Tuning a nanobody against a translation elongation factor-like protein

The target is a small translation elongation factor-like protein from the bacterial family Anaerolineaceae, and the sequence used here may represent just one domain. The binder is a nanobody, a single antibody domain whose recognition loops are called CDR1, CDR2 and CDR3. Both chains are numbered sequentially, without an antibody numbering scheme. All structures and binding changes described here are computational predictions, not experimental observations.

Target sequence: MEGKKVGEVVHYYDRISVAVIDVRGALKIGDTVHFLGHGSDFQQSISSMQIENEPILQANLGDMIALKTIKPVKRGTTLYVITD

Starting nanobody: QVQLVESGGGLVQAGGSLRLACIASGRTLSRYGMAWFRQAPGKEREFVAAITWRRENTYYGESVKGRFTISRDNAKNTVYLQMNRLKPEDTAVYFCAAGLYFSKEDPGDDGVEFWGQGTQVTVSS

Modelled complex:
């Protein structure tokens, strides 16, 4: 089950558990994502995404989004969507 | 590189208005949210207003909501702060800031990547 790269973490808001993602491929609410690199190696479902402080259901190449995470992640961490 | 230069500060009577401008140089502004912060003497730097890049969504600190308006002109790489009904409490150095994402849920300087040098605003009674 190799994932498709969909983005990179560019900032993290620790108090609200939100990663800022520079999106490089499509992702949507309900996808399973894998955060990998810079000490992270975990998976989660996407339950909340925002673009420019507004909720969204999907994100595409070139979007800069805020994504709620179950664990902190560092700048540079890569994000993959897991597909079956 | 992004360089931010503020202008438009000065001395104004209470109840008056000022318009600040912040000119950004560099190609990278096109993906940046922009914000204004201020710092009064002896106080911590305080969030004033932010505007997002593409949708131009705005949000404000409670002490300025309804009186200040942030806007941007992406063709000129400029962000503005219109300050109306100014009070002596608005006296501060005002800083322009740029960052890839300014969160409305955590409004502070955590997301700032580039700072301007600041412009003084003084409101006399």
């Amino acid at each position: 089950m190799e994932g498709k790269k969909v983005g990179e973490v560019v900032h993290y808001y620790d108090r609200i558990s939100v990663a800022v993602i520079d999106v490089r491929g499509a992702l949507k609410i309900g996808d399973t994502v894998h955060f990998l690199g810079h000490g992270s190696d975990f998976q989660q479902s996407i339950s909340s995404m925002q673009i420019e402080n507004e909720p969204i259901l999907q994100a595409n190449l070139g979007d800069m989004i805020a994504l709620k995470t179950i664990k902190p992640v560092k700048r540079g961490t890569t994000l993959y969507v897991i597909t079956d | 590189q992004v360089q931010l230069v503020e202008s438009g500060g000065g001395l104004v009577q209470a109840g008056g208005s000022l318009r600040l401008a912040c000119i950004a140089s560099g190609r990278t502004l096109s993906r940046y949210g922009m914000a204004w912060f201020r710092q009064a003497p002896g106080k911590e730097r305080e969030f004033v207003a932010a505007i997002t890049w593409r949708r131009e969504n705005t949000y404000y600190g409670e002490s300025v909501k309804g009186r200040f308006t942030i806007s941007r002109d992406n063709a000129k790489n400029t962000v503005y702060l219109q300050m109306n009904r100014l009070k002596p409490e608005d006296t501060a150095v005002y800083f322009c800031a740029a960052g890839l994402y300014f969160s409305k849920e955590d409004p502070g300087d955590d997301g700032v990547e580039f700072w301007g040098q600041g412009t003084q605003v003084t409101v006399s009674s």

The site on the target combines strand residues, including V10 to Y13, V20 and M64 to A66, with helical R15 and I16 and a loop running from I51 to E54. The starting nanobody's CDR3 lies across the strands and reaches both the helix and the loop. Its CDR2 gathers around target E52, while R31 in CDR1 forms a salt bridge with target D22. Every substitution is made in the nanobody, and each mutant is compared with its parent, the best design up to that point.

Here is what W53A/S103P does to this binder: it leaves predicted affinity about unchanged. In CDR2, both tryptophan and alanine only graze target E52. In CDR3, proline keeps serine's packing on target Y13 and adds I16, but the backbone hydrogen bond to Y13 disappears, as expected for a residue with no amide hydrogen. Elsewhere, binder D110 gains a hydrogen bond to target H11 and binder R31 loses its salt bridge. Gains and losses may cancel, and the parent is retained.

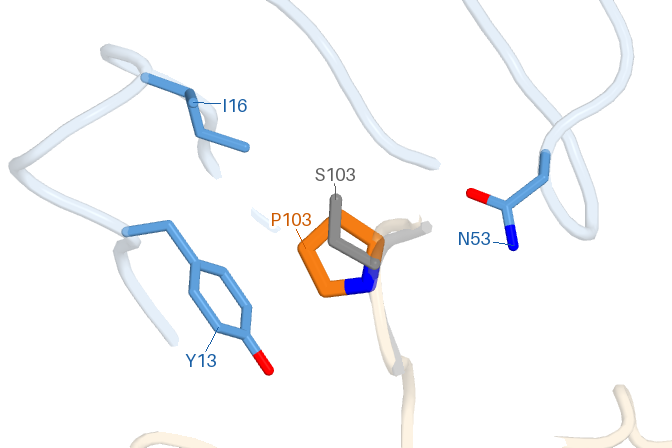
S103P beside target Y13, I16 and N53, with the old side chain in gray, the new one in orange and target residues in blue. Only one of the repeated predictions is pictured each time, with dashes for its possible hydrogen bonds; the description keeps to bonds found in a majority of the models.

Against the target, the Y101V form is predicted to perform far worse than the parent. This CDR3 tyrosine packs against target V20, E52, M64, I65 and A66, hydrogen-bonds to the backbone of N53, and uses its own backbone to bond to Y13. With valine, no reliable complex emerges. A short, branched side chain probably cannot span a site that joins the strands to the loop.

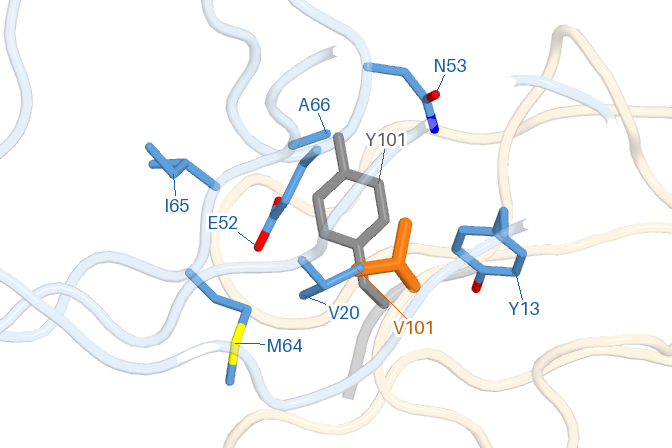
Y101V among target Y13, V20, E52, N53, M64, I65 and A66.

The L100Y variant is expected to bind the target better than the parent does. Leucine and tyrosine at this CDR3 position both rest on target V10 and M64, so the partners are unchanged. The broader aromatic ring may simply cover this hydrophobic patch more fully. L100Y becomes the new parent.

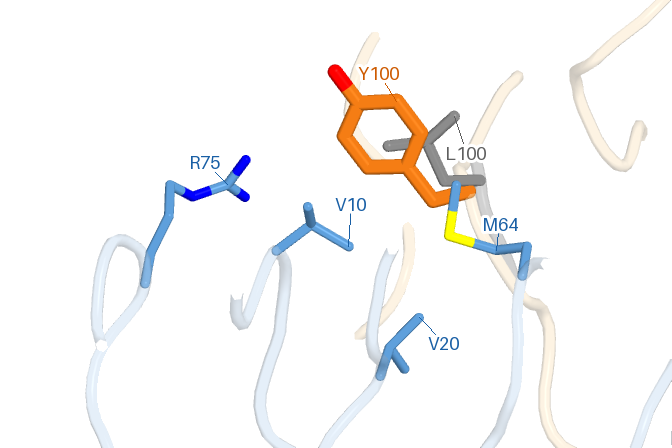
L100Y with target V10, V20, M64 and R75.

The effect of D110W/G111W is a large drop in predicted affinity. In CDR3, D110 packs on target Y13 and makes a backbone hydrogen bond to H11, while G111 hardly reaches either. W111 does pack on target V10, H11 and Y13, but W110 finds no lasting partner and the nanobody shifts. Binder Y101 loses its bond to target Y13 and its packing on V20, and binder R31 ends up near the like charge of target R24. The two bulky rings appear to gain local contact at the expense of the overall fit.

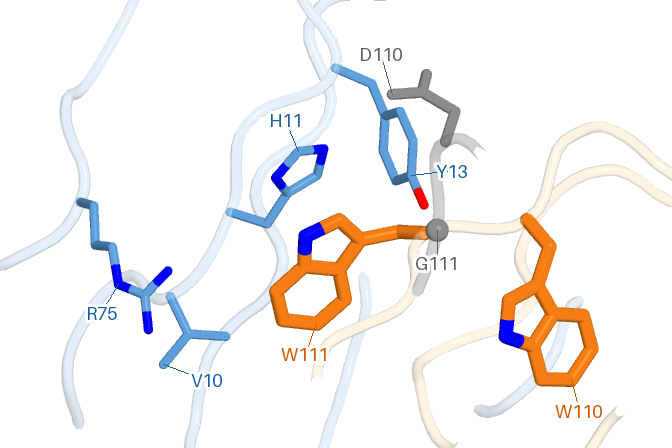
D110W/G111W with target V10, H11, Y13 and R75, the old binder being superimposed on the new pose.

The Y101I form performs far worse than the parent in the prediction. In this parent the tyrosine also packs on target I51 and N53 and hydrogen-bonds to the E52 backbone. Isoleucine yields no dependable pose, which suggests that hydrophobicity cannot replace the reach and hydroxyl group of tyrosine.

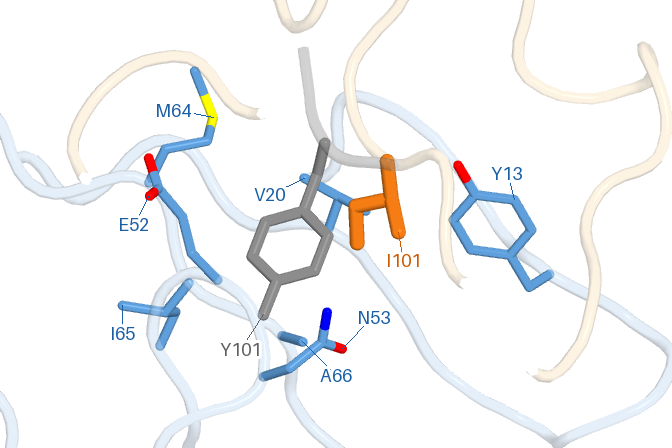
Y101I among target Y13, V20, E52, N53, M64, I65 and A66.

Against the target, the Y101N variant is also predicted to perform far worse than the parent. Asparagine can form hydrogen bonds, but it has no ring to lay against target V20, M64 and A66, and the model cannot place the nanobody with confidence. Polarity alone seems no more adequate than hydrophobicity alone.

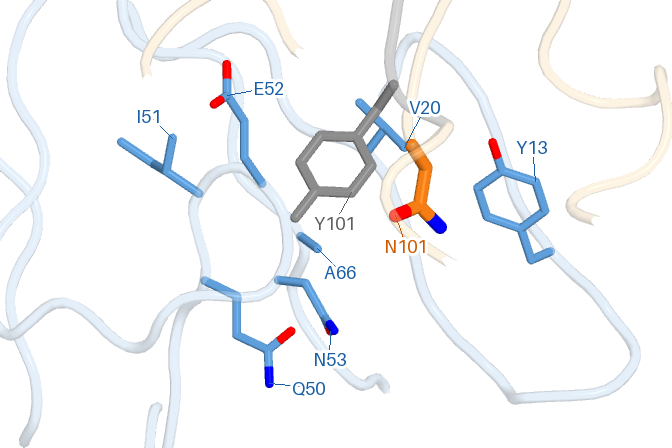
Y101N among target Y13, V20, Q50, I51, E52, N53 and A66.

Here is what R54Y does: it sharply lowers predicted affinity. The CDR2 arginine forms a salt bridge with target D63. Tyrosine gives this up to pack on target I51 and E54, while keeping the backbone bond to E52. Its neighbors also change partners: binder T52 and R55 lose their hydrogen bonds to target E52, and binder W53 gains contacts with I51 and E52. An uncharged ring here probably disturbs the way CDR2 holds this acidic loop.

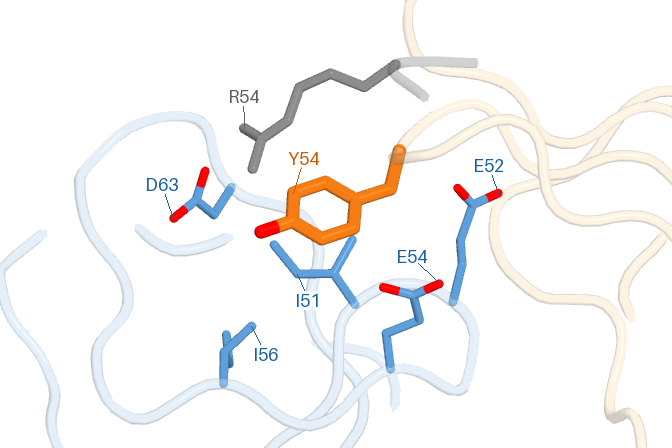
R54Y with target I51, E52, E54, I56 and D63.

The W53L/E113D form is computed to bind far worse than the parent, and no credible pose is found. In the parent, W53 makes a backbone hydrogen bond to target E52, and E113 in CDR3 forms a salt bridge with target R75. Aspartate keeps the charge but may be too short for that bridge, and leucine may alter the shape of CDR2. The two effects cannot be separated.

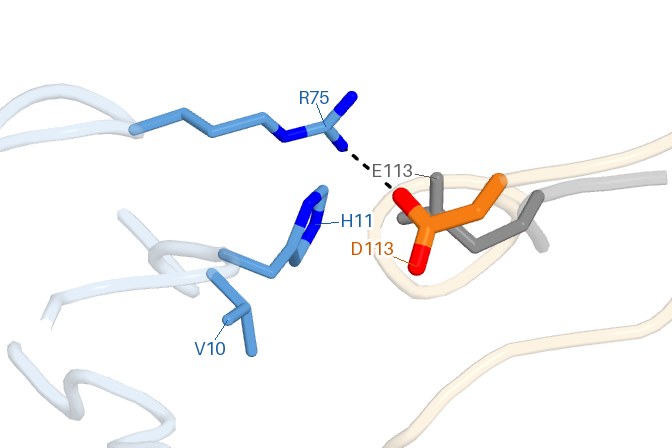
E113D with target V10, H11 and R75.

The G99M/E105D variant is predicted to outperform the parent. Neither glycine nor methionine at CDR3 position 99 holds a contact with the target, so any effect there is presumably on the loop itself. D105 keeps the glutamate's packing on target I16 and adds a backbone hydrogen bond to R15. Binder Y59 now packs on and hydrogen-bonds to target N53, and binder D110 gains a bond to H11. In exchange, binder S103 loses its backbone bond to target Y13, and binder D106 leaves I16. Neither substitution can be credited alone, and both pass into the new parent.

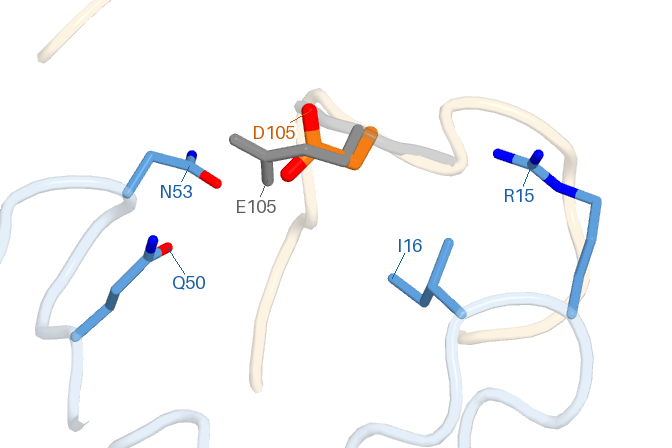
E105D with target R15, I16, Q50 and N53.

W53Y lowers this binder's predicted affinity. Both aromatic residues make the same backbone hydrogen bond to target E52. The one loss is the bond between binder D110 and target H11, in a different loop, so the local contacts do not explain the result.

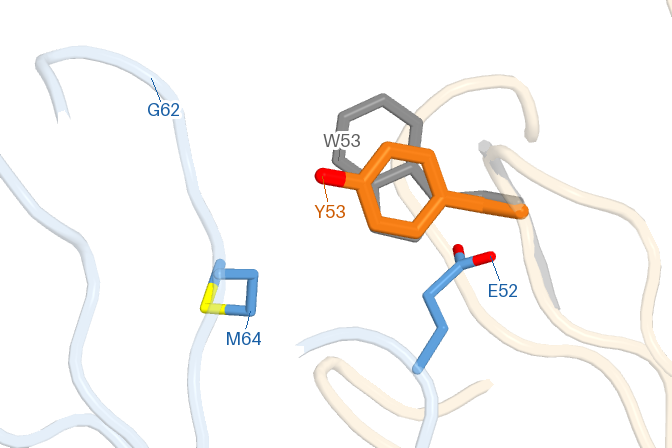
W53Y with target E52, G62 and M64.

Against the target, the R55N form is expected to perform on a par with the parent. Asparagine preserves this CDR2 position's backbone bond to target E52. It loses the arginine's packing on that residue, but binder R54 takes up such a contact instead. The backbone seems to matter more here than the side chain, and the parent stays as it is.

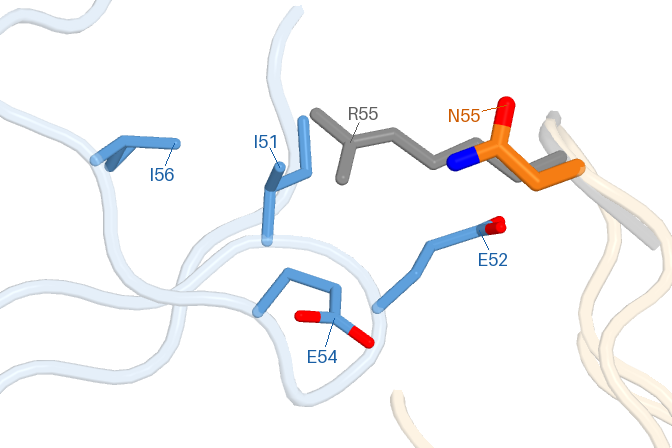
R55N with target I51, E52, E54 and I56.

The E113Q variant performs worse than the parent in the model. Glutamine is nearly the same size as glutamate but carries no charge. The salt bridge with target R75 disappears, leaving only glancing contact with V10, H11 and R75. Because shape changes so little, the result points to the value of the negative charge.

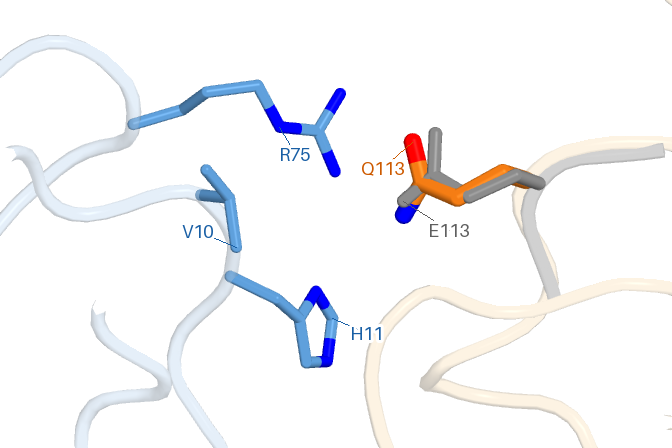
E113Q with target V10, H11 and R75.

Here is what Y59L/Y100L does to the binder: predicted affinity falls steeply, and the pose becomes uncertain. The mutant removes both the CDR2 tyrosine that packs on and bonds to target N53 and the CDR3 tyrosine that covers V10 and M64. The starting nanobody docks with leucine at 100, which casts some suspicion on Y59L, but that substitution is not tested alone.

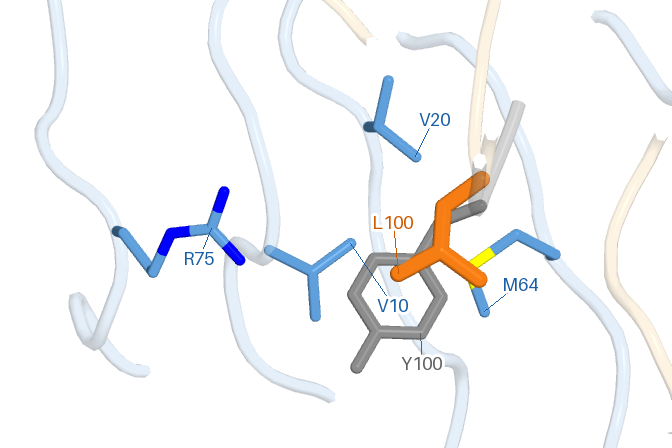
Y100L with target V10, V20, M64 and R75, the mutant being superimposed on the parent's pose.

The Y101R/S103T form is predicted to perform far worse than the parent, again with no trustworthy pose. Arginine is long enough to replace tyrosine, but it would bring a charge against the nonpolar target residues V20, I51 and A66. Threonine adds a branch where serine packs on target Y13. The earlier single substitutions make the loss of Y101 a likely cause, although S103T may contribute.

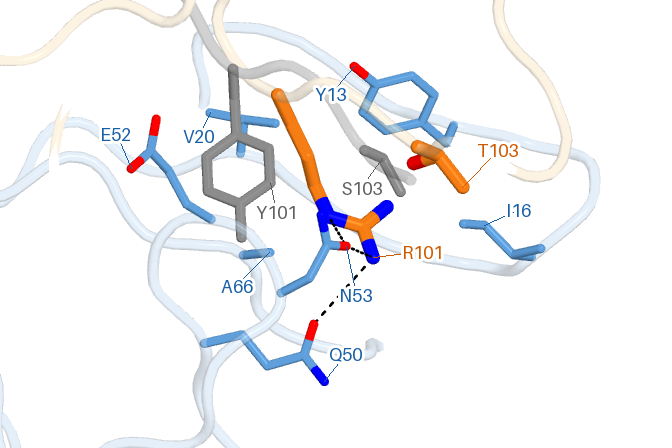
Y101R/S103T with target Y13, I16, V20, Q50, E52, N53 and A66.

Against the target, the F102Q variant is computed to perform far worse than the parent. This CDR3 position hydrogen-bonds to target N53 through its backbone with either residue, and binder R54 even gains packing on target I51. These contacts do not account for the loss. The phenyl ring may support the conformation of CDR3 from within the nanobody.

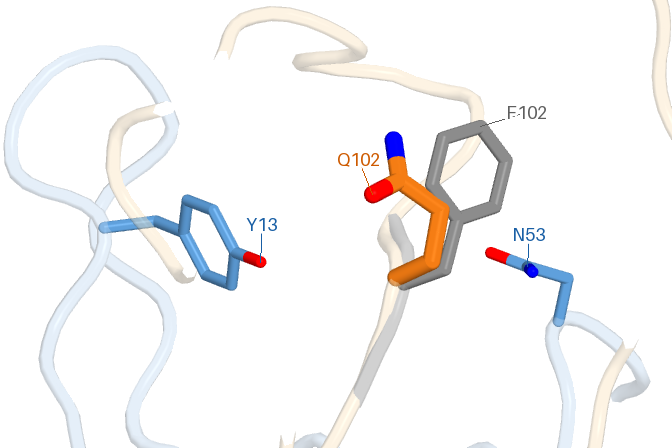
F102Q with target Y13 and N53.

T52A/Y101L greatly reduces predicted affinity and leaves no well-defined complex. Alanine lacks the hydroxyl with which binder T52 can hydrogen-bond to target E52, and leucine lacks both the ring and the hydroxyl of Y101. The outcome matches every other replacement of Y101, so it says little about T52 itself.

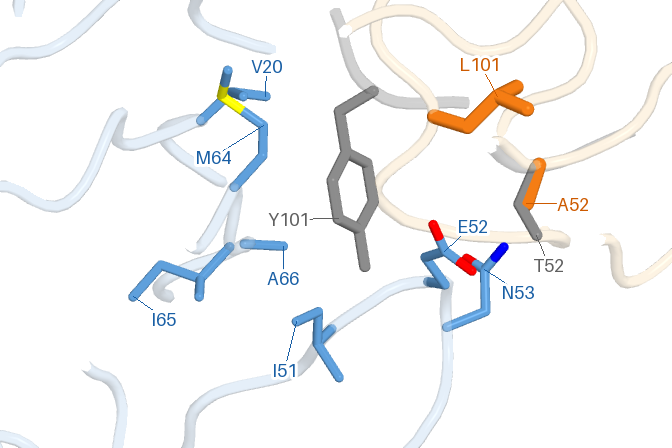
T52A/Y101L with target V20, I51, E52, N53, M64, I65 and A66, the mutant being superimposed on the parent's pose.

The S103R form is expected to bind far worse than the parent. Arginine extends serine's packing from target Y13 to I16, and binder R54 gains target I51. However, binder Y59 loses both its interactions with target N53, and binder Y101 no longer packs on M64. Proline reaches the same two target residues without such a penalty, so the length or charge of arginine is the likely problem.

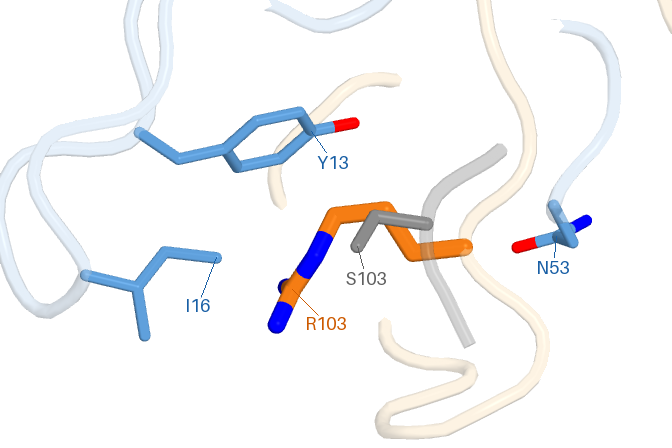
S103R with target Y13, I16 and N53.

Made in the present parent, the W53A/S103P variant is predicted to perform better against the target. Alanine keeps the backbone bond to target E52, and proline packs on Y13 and I16. Binder D106 trades target Y13 for I16, while binder Y101 loses its packing on M64 and its bond to the E52 backbone. Why is a pair that was neutral before now helpful? In this parent S103 has already lost its backbone bond to target Y13, so proline may add packing and rigidity without that cost. The share due to W53A is unknown, and both substitutions are kept.

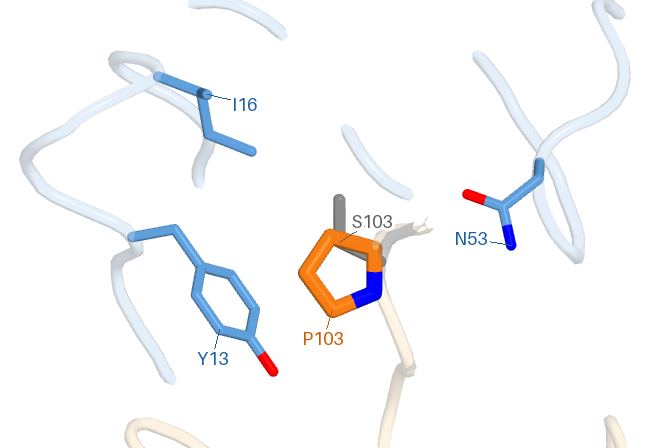
S103P with target Y13, I16 and N53.

Finally, T28S/R54K leaves predicted affinity about where it is. Position 28 in CDR1 has no persistent contact with the target as either threonine or serine. K54 keeps the backbone bond to target E52 but loses the salt bridge with D63. That bridge therefore appears dispensable, and the earlier R54Y result more likely reflects the disturbance of CDR2. The parent is retained.

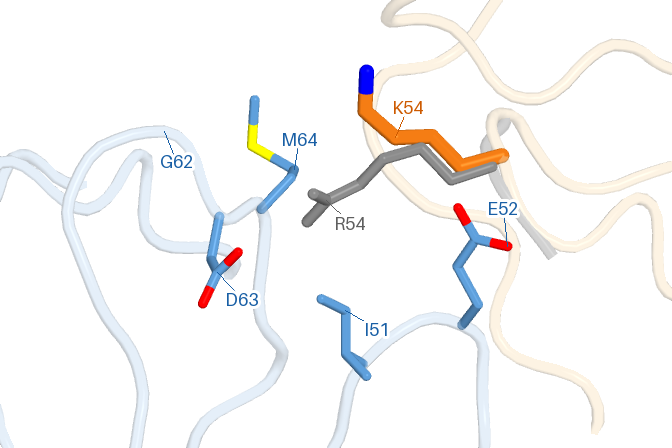
R54K with target I51, E52, G62, D63 and M64.

The best design carries W53A/G99M/L100Y/S103P/E105D. It is predicted to bind far better than the starting nanobody, and its interface is modelled with confidence.

Final nanobody: QVQLVESGGGLVQAGGSLRLACIASGRTLSRYGMAWFRQAPGKEREFVAAITARRENTYYGESVKGRFTISRDNAKNTVYLQMNRLKPEDTAVYFCAAMYYFPKDDPGDDGVEFWGQGTQVTVSS

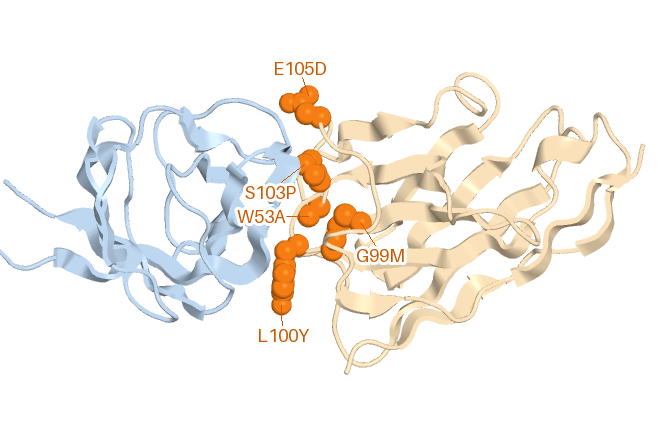
The final complex, with the target in pale blue, the nanobody in pale orange and the side chains that differ from the start as orange spheres.

The predictions favor a binder built around Y101, whose ring and hydroxyl link the target's strands to its I51 to E54 loop. No replacement tried there gives a reliable complex. On either side, they favor aromatic residues: tyrosine at 100 to cover target V10 and M64, and phenylalanine at 102, perhaps to shape CDR3. Position 103 suits a compact residue against target Y13 and I16, with proline favored alongside A53 in the design that already has M99, Y100 and D105. Acidic binder residues meet the target's arginines, E113 pairing with R75 and D106 with R15.

In CDR2, the predictions favor preserving the hydrogen bonds around target E52, many of them made by the backbone, together with the contact between binder Y59 and target N53. Binder position 54 accepts arginine or lysine, and position 55 accepts arginine or asparagine. The changes to avoid are tyrosine at 53 or 54, arginine at 103, paired tryptophans at 110 and 111, and loss of the charge at 113. On this target, a larger side chain that gains contacts of its own is often predicted to bind worse when it displaces those of its neighbors.